Client: A tryptophan near the N-terminus marks this site on a Bartonella helix-turn-helix domain-containing protein.

The target sequence: MATKSPWVKFYPSQFLKELEGFKPAETAVYTTLVLLMIDKGAPIFNNASQLTNLCGCSVQTFRKILEALIRCGRIIRLEDGRLWHTSSAFDLDTNSETSNTVRQNEKREGESYVS

The starting 78-residue minibinder: QFLWSDEMRKEYRKIMVKMAKELGYSDEEIEEYIRLQDSPDPDNPVLYFPIGEGNLKEAAEALRPFFEKLKEEAKKQQ

The two are predicted to dock like this:
């Protein structure tokens, strides 16, 4: 029901460079994490059960891949344990101010099960 | 640099339209989103990705094989 107009610019060529050398499972995990962070507009907690459901892999596989992504610098673990990304393929600062504004953006202010 | 194939453009559009509908975008908003997809710079195309509260599980499931297809297409272009 909630209506949304905001979207972000996506640069596929830049994103493909970030995926260079990744195995399919690594691509799945990295892409899923970045999409969640872009959609939320903020870092996410490492809820392995929830994240593995979205990535389509086992918890053991997810943990191994997350460690590799942190080691190579694609994913950053923040001081409070949340995850952030270093992707340059999404341009949040240039989301249209008409599409990313205070229009009707707080559907999640009372709901925070997934992040 | 990666250049879109017509098939990849079509596939991406289907996924994003489906996602935008799940997020509550109107037909008019979706048409404008599709128009924003066009880029005169094939070396650095700009696409748009809808965001909002919605069913991200379906979007993630659709995008996984799509990004693998993108990787395969990029290998063909190197």
């Amino acid at each position: 029901m909630a209506t949304k107009s905001p979207w972000v610019k996506f640069y596929p060529s830049q994103f493909l460079k970030e995926l260079e050398g990744f195995k399919p499972a690594e691509t799945a995990v990295y892409t899923t994490l970045v999409l969640l962070m872009i959609d939320k507009g903020a870092p996410i907690f490492n809820n392995a059960s929830q994240l593995t459901n979205l990535c389509g892999c086992s918890v053991q596989t997810f943990r191994k891949i997350l460690e590799a992504l942190i080691r190579c610098g694609r994913i950053i673990r923040l001081e409070d344990g949340r995850l952030w990304h270093t992707s340059s393929a999404f341009d949040l600062d240039t989301n249209s101010e008409t599409s990313n504004t205070v229009r009707q953006n707080e559907k999640r202010e009372g709901e925070s099960y997934v992040s | 640099q990666f250049l879109w194939s017509d098939e990849m453009r079509k596939e991406y559009r289907k996924i994003m339209v489906k996602m935008a509908k799940e997020l509550g975008y109107s037909d008019e908003e979706i048409e404008e989103y599709i128009r924003l997809q066009d880029s005169p710079d094939p070396d650095n195309p700009v696409l748009y990705f809808p965001i909002g509260e919605g069913n991200l599980k379906e979007a993630a499931e659709a995008l996984r094989p799509f990004f693998e297809k993108l990787k395969e297409e990029a290998k063909k272009q190197q």

How do they meet?

Consultant: Binder Y25 and Y48 lie against that tryptophan, target W7. The binder's strand pairs with target V8 and F10, while its third helix covers the target's helices. All structures and outcomes here are computed, with nothing measured at the bench. Each trial mutates the binder and is compared with the baseline, the best design so far.

Client: Consider E29L, P45A, Y48F and F49Y. E29 has no steady contact, P45 skims target F10 through S13, Y48 touches W7 and K9, and F49 meets V8 and L35. Do they raise, lower or preserve binding?

Consultant: They lower predicted binding. No reliable pose emerges, and no single mutation can be blamed.

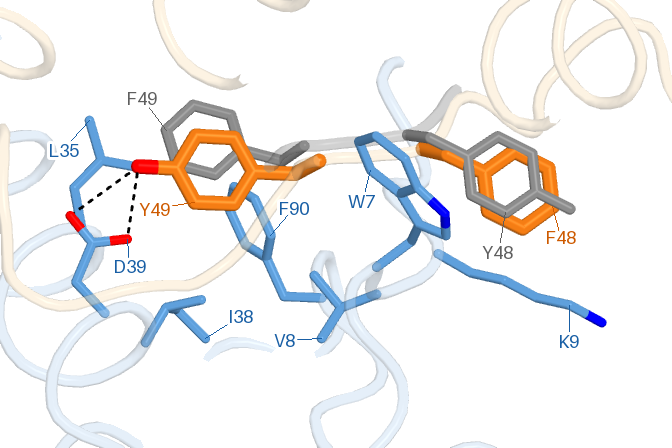
F49Y and Y48F near target W7, K9 and L35, with old side chains gray, new ones orange and target residues blue. Only one of the repeated predictions is pictured each time, with dashes for its possible hydrogen bonds; only those that persist from model to model count as bonds in the text.

Client: Is I51T tolerated without loss of affinity? This loop isoleucine touches target V8 and D39 and makes a backbone hydrogen bond with P6.

Consultant: No, predicted affinity falls sharply. The pose is uncertain, but threonine may offer too little hydrophobic surface.

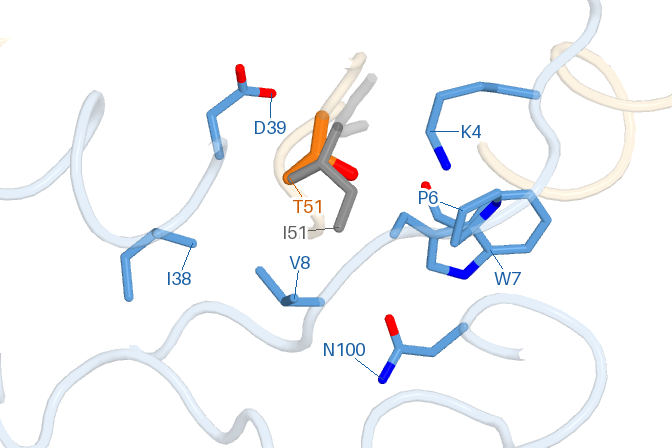
I51T laid onto the earlier pose, near target P6, V8 and D39.

Client: Tell me whether L23F, L47F, I51Q and E68K leave binding better or worse. L23 grazes target K4, L47 meets F10 and P12, I51 meets P6, V8 and D39, and E68 contacts P24 and T27.

Consultant: Worse, by prediction. Without a dependable pose, the cause stays open.

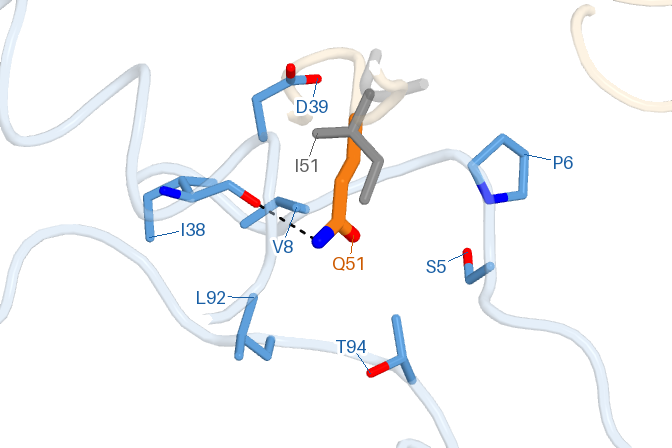
I51Q near target P6, V8 and D39.

Client: Should I expect F2I, N44I, I51Q and K71W to boost binding? F2 touches target L16, N44 brushes Y11, I51 sits as before, and K71 meets L19, F22 and T27.

Consultant: No, expect a decline, with the binder's placement unclear. Both sets containing I51Q lose ground, though neither isolates it.

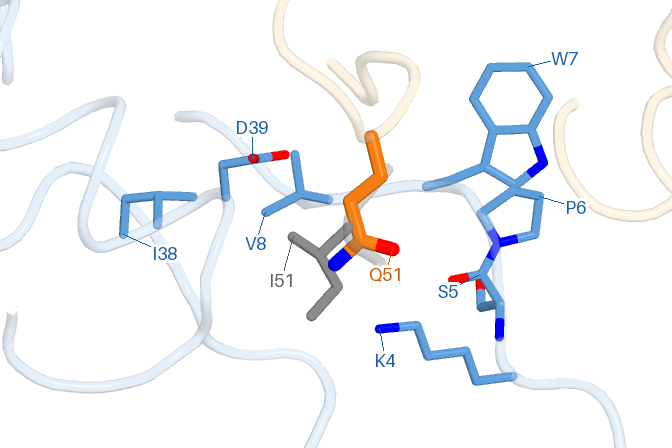
I51Q beside target P6, W7, V8 and D39.

Client: Consider F49L alone, in the strand. The phenylalanine pairs with target V8 through its backbone and leans on L35. Does binding rise, fall or hold?

Consultant: Predicted binding rises, making this the baseline. Leucine keeps the V8 pairing and gives up L35. Perhaps a smaller side chain lets the strands settle together more easily.

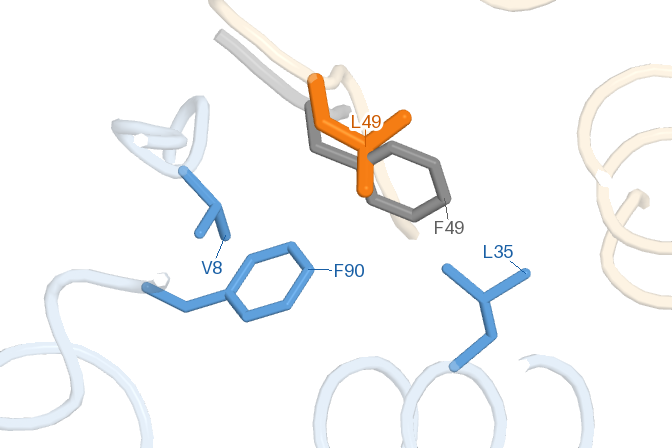
F49L among target V8, L35 and F90.

Client: Are F2L, I30A, L56Y and A74I tolerated? F2 touches target L16, I30 touches W7, L56 rests on L35 and L36, and A74 grazes L16.

Consultant: No, much predicted affinity is lost. Y56 adds target D39 and L54, but L2 and A30 make no steady contact, and binder R64 loses its hydrogen bond to L54. Those losses may outweigh the gains.

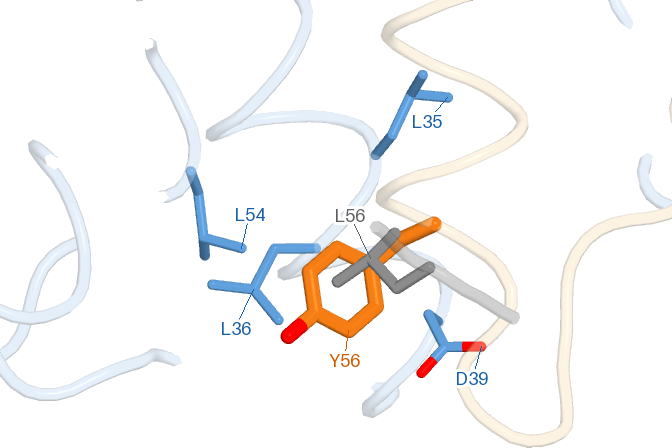
L56Y near target L35, L36, D39 and L54.

Client: Tell me whether G52H makes binding better or worse. This loop glycine's backbone hydrogen-bonds to target D39.

Consultant: Far worse, as modelled. Histidine touches target S5, the D39 bond passes to binder E53, and binder R64 releases target L54 and C55. A side chain here may distort the loop leading into the third helix.

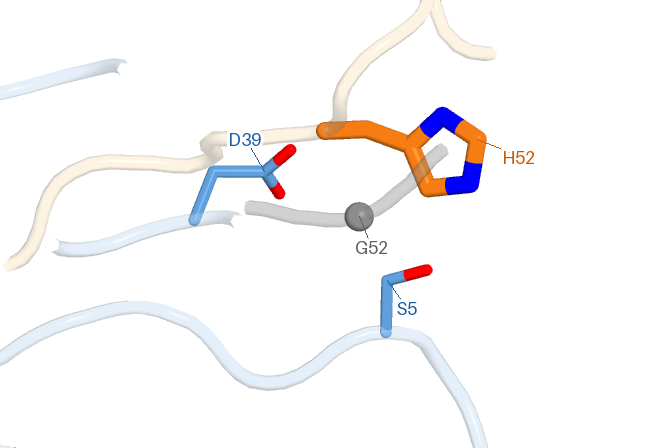
G52H with target S5 and D39.

Client: Should I expect a boost from I30M, L47M, Y48F and L70F? I30 touches target W7, L47 touches F10 and P12, Y48 touches W7 and K9, and L70 touches L16.

Consultant: No, expect a steep decline. M47 keeps its backbone bond to target F10 but stops packing there. Target W7 loses binder positions 16, 20, 30 and 50 while gaining 32 and 36, which suggests a disturbed pocket around its ring.

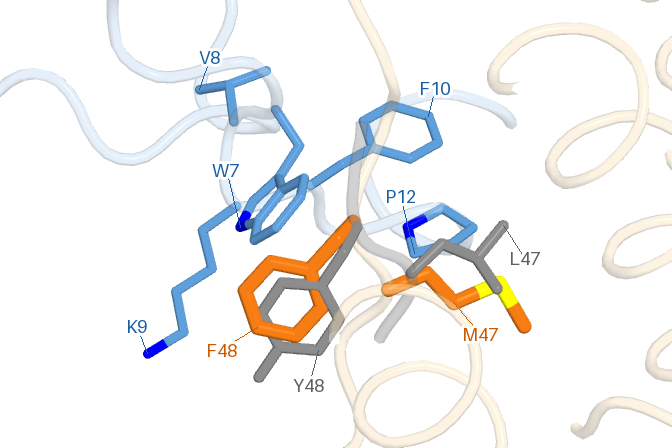
L47M and Y48F along target W7, K9, F10 and P12.

Client: Consider F67Y, in the third helix, where the ring nestles among target F10, F15, L19 and T31. Does it raise, lower or preserve binding?

Consultant: It greatly lowers predicted binding, leaving no trustworthy pose. The added hydroxyl is probably costly to bury in such hydrophobic surroundings.

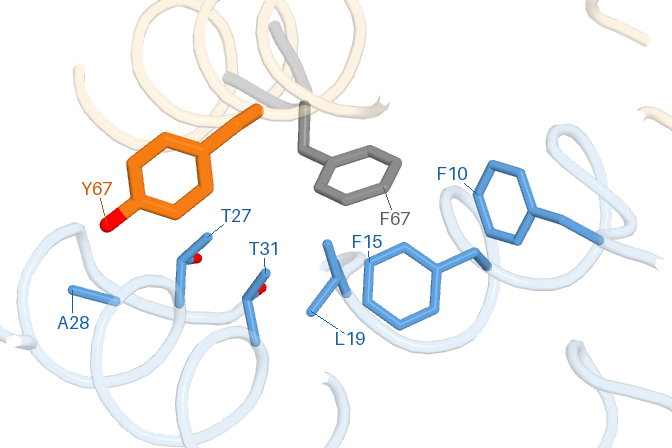
F67Y among target F10, F15, L19 and T31.

Client: Is K71V tolerated? This third-helix lysine lies against target L19 and hydrogen-bonds to T27 and the F22 backbone.

Consultant: No, computed affinity drops heavily. Valine keeps L19 but makes neither hydrogen bond, suggesting that lysine's amino group matters.

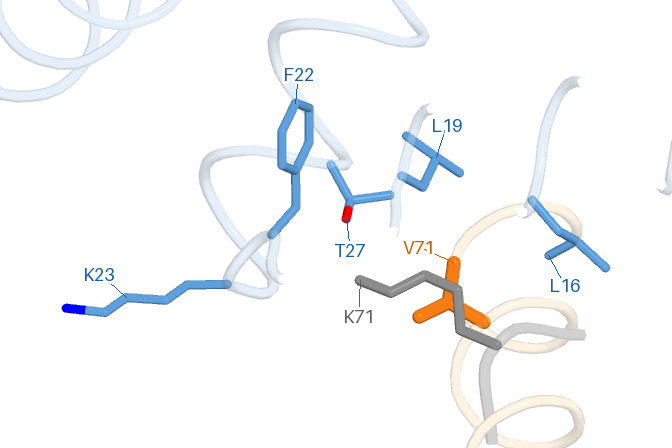
K71V near target L19, F22 and T27.

Client: Tell me whether K71L, replacing the same lysine at target L19, F22 and T27, binds better or worse.

Consultant: Far worse in prediction, with no settled pose. Leucine suits a helix better than valine does, so the missing polar tip is the likelier shared problem.

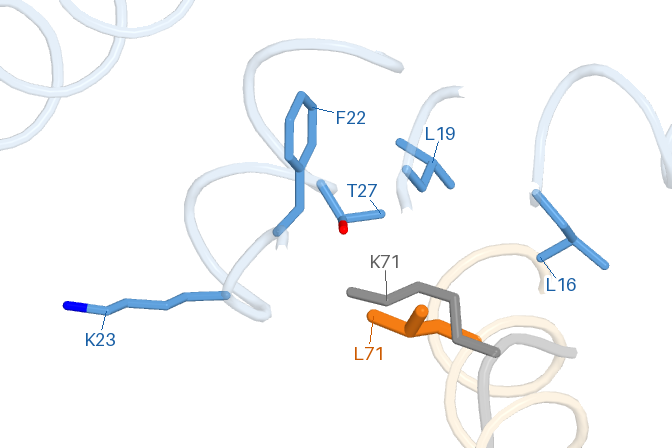
K71L near target L19, F22 and T27.

Client: Should I expect E53G, K57P, A60I and R64Q to boost binding? Loop residue E53 grazes target D39. In the third helix, K57 touches target L54, A60 skims T32 and L35, and R64 touches A28 and C55 and bonds to L54's backbone.

Consultant: Yes, a large boost is predicted, and all four join F49L in the baseline. I60 fits against target T32, L35 and L36, while Q64 keeps A28 and hydrogen-bonds to T31. P57 retains target L54, and G53 brushes P6. Elsewhere, binder E29 gains target P6 and a backbone hydrogen bond to W7, and binder G52 switches its bond from D39 to P6. Better hydrophobic filling may contribute, but no mutation is isolated.

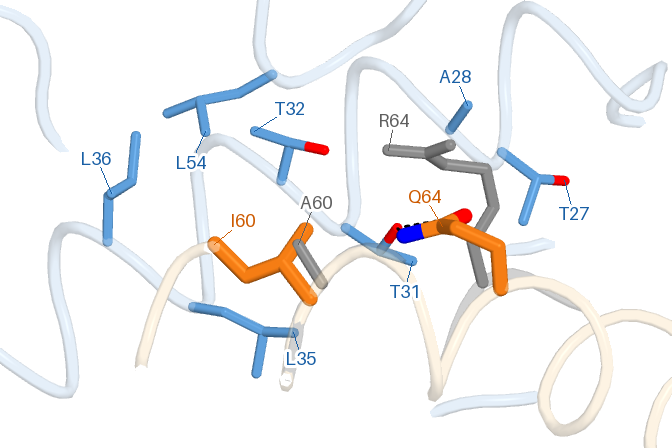
R64Q and A60I facing target A28, T31, T32, L35 and L36.

Client: Consider I51T on this baseline, where isoleucine touches target V8 and L35. Does binding rise, fall or hold?

Consultant: Predicted binding falls steeply. Threonine hydrogen-bonds to target P6 and touches V8, I38 and D39, but leaves L35, while binder E29 loses P6 and W7. The position seems to prefer a hydrophobic side chain in both backgrounds.

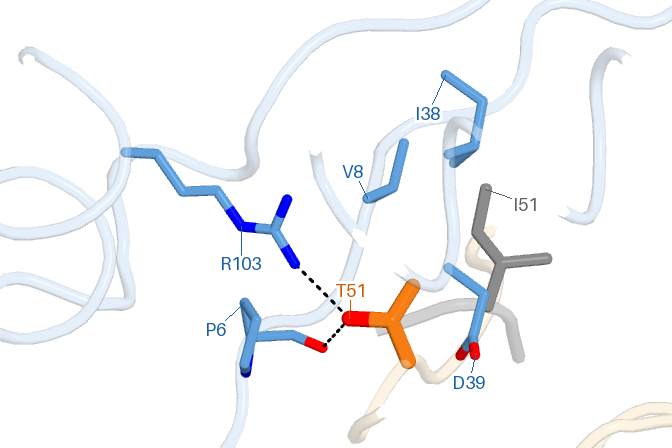
I51T near target P6, V8, I38 and D39, with the old binder laid onto the new pose.

Client: Are M16F, N44Y, L56F and F67N tolerated? M16 grazes target W7, N44 touches Y11, L56 touches L36 and D39, and F67 touches F15, T31 and L35.

Consultant: No, modelled affinity is far lower, and the pose is unresolved. Removing the F67 ring is a plausible cause, though the other mutations could contribute.

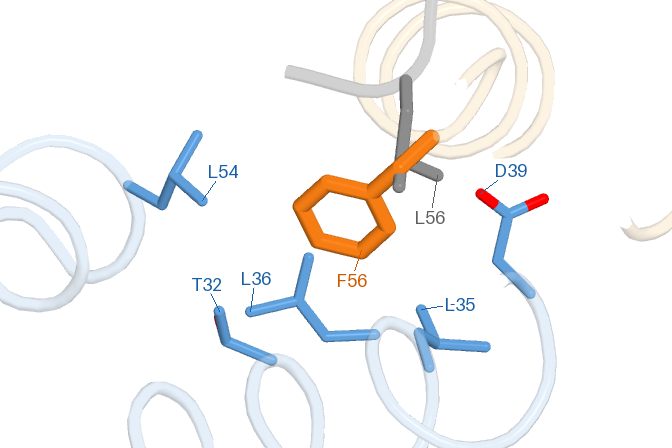
L56F near target L35, L36 and D39.

Client: Tell me whether the reversal L49F leaves binding better or worse. The leucine now pairs with target V8 and touches F10 and F90.

Consultant: Far worse, by prediction. Phenylalanine keeps the pairing and F90, trading F10 for packing against V8 and L35. Binder E29 and G52 lose their bonds to target W7 and P6. Its bulk may shift the interface, consistent with the earlier gain from leucine.

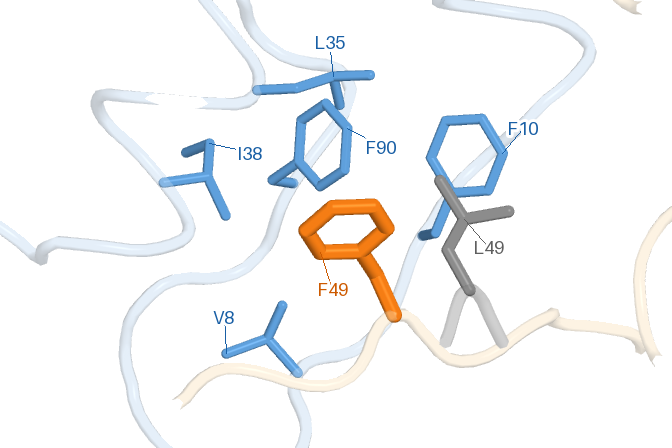
L49F among target V8, F10, L35 and F90.

Client: Should I expect N55I to boost binding? This loop asparagine has no lasting target contact.

Consultant: No, expect a large decline. Isoleucine touches target D39 and bonds to it through the backbone, but binder E29 loses P6 and W7, and binder L49 loses F10. The local gain may come at the expense of fit elsewhere.

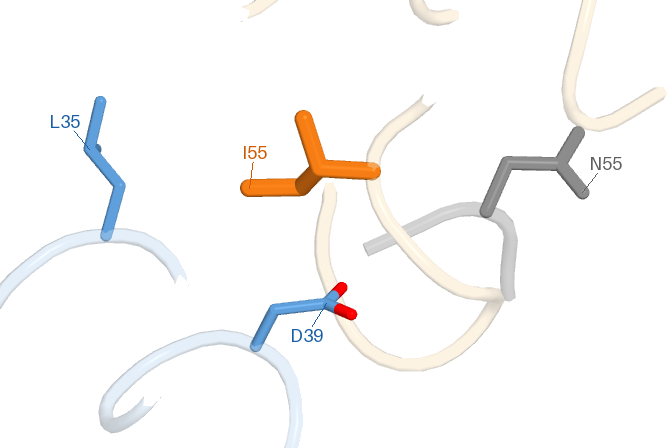
N55I near target L35 and D39, with the old binder laid onto the new pose.

Client: Consider Y33K, in the second helix, where tyrosine rests on target W7. Does it raise, lower or preserve binding?

Consultant: It lowers predicted binding. Lysine still reaches W7, but binder Y25 and E29 lose their hydrogen bonds to target P6 and W7. An aromatic ring probably supports this corner better than a flexible, charged chain.

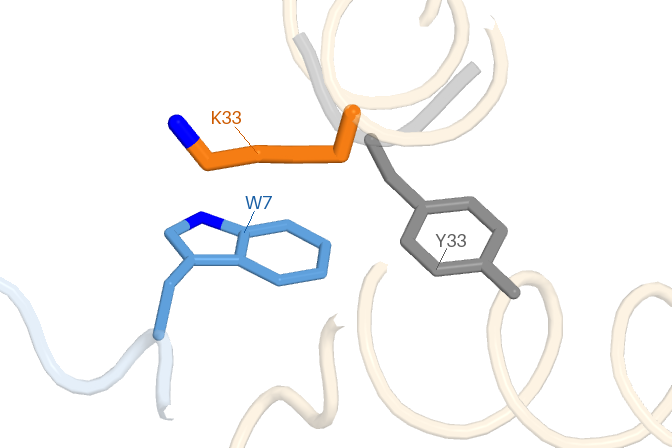
Y33K beside target W7, with the old binder laid onto the new pose.

Client: Which design comes out best overall?

Consultant: The one carrying F49L, E53G, K57P, A60I and R64Q. It is predicted to bind far better than the start, with a confidently modelled interface.

Its sequence: QFLWSDEMRKEYRKIMVKMAKELGYSDEEIEEYIRLQDSPDPDNPVLYLPIGGGNLPEAIEALQPFFEKLKEEAKKQQ

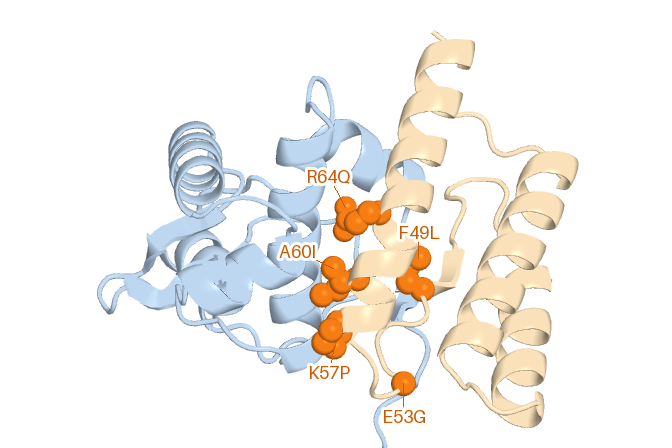
The whole final complex, with the target pale blue, the binder pale orange and side chains that differ from the start as orange spheres.

Client: What does this target want from a binder?

Consultant: The predictions favor a strand whose positions 47 and 49 pair with target F10 and V8, with leucine at 49 and hydrophobic isoleucine at 51. Binder A20, Y25, Y33, Y48 and P50 surround target W7, with E29 adding a backbone hydrogen bond.

Along the third helix, they favor hydrophobic L56, I60 and F67 against target L36, L35 and F15, polar Q64 at T31, and K71 bonding to F22 and T27. The support for I60 and Q64 comes only jointly with G53 and P57.

They disfavor phenylalanine at 49, threonine at 51, histidine at 52, isoleucine at 55, lysine at 33, an added hydroxyl at 67 and purely aliphatic side chains at 71. Extra local contacts appear to count for little when the hold on target P6 and W7 loosens.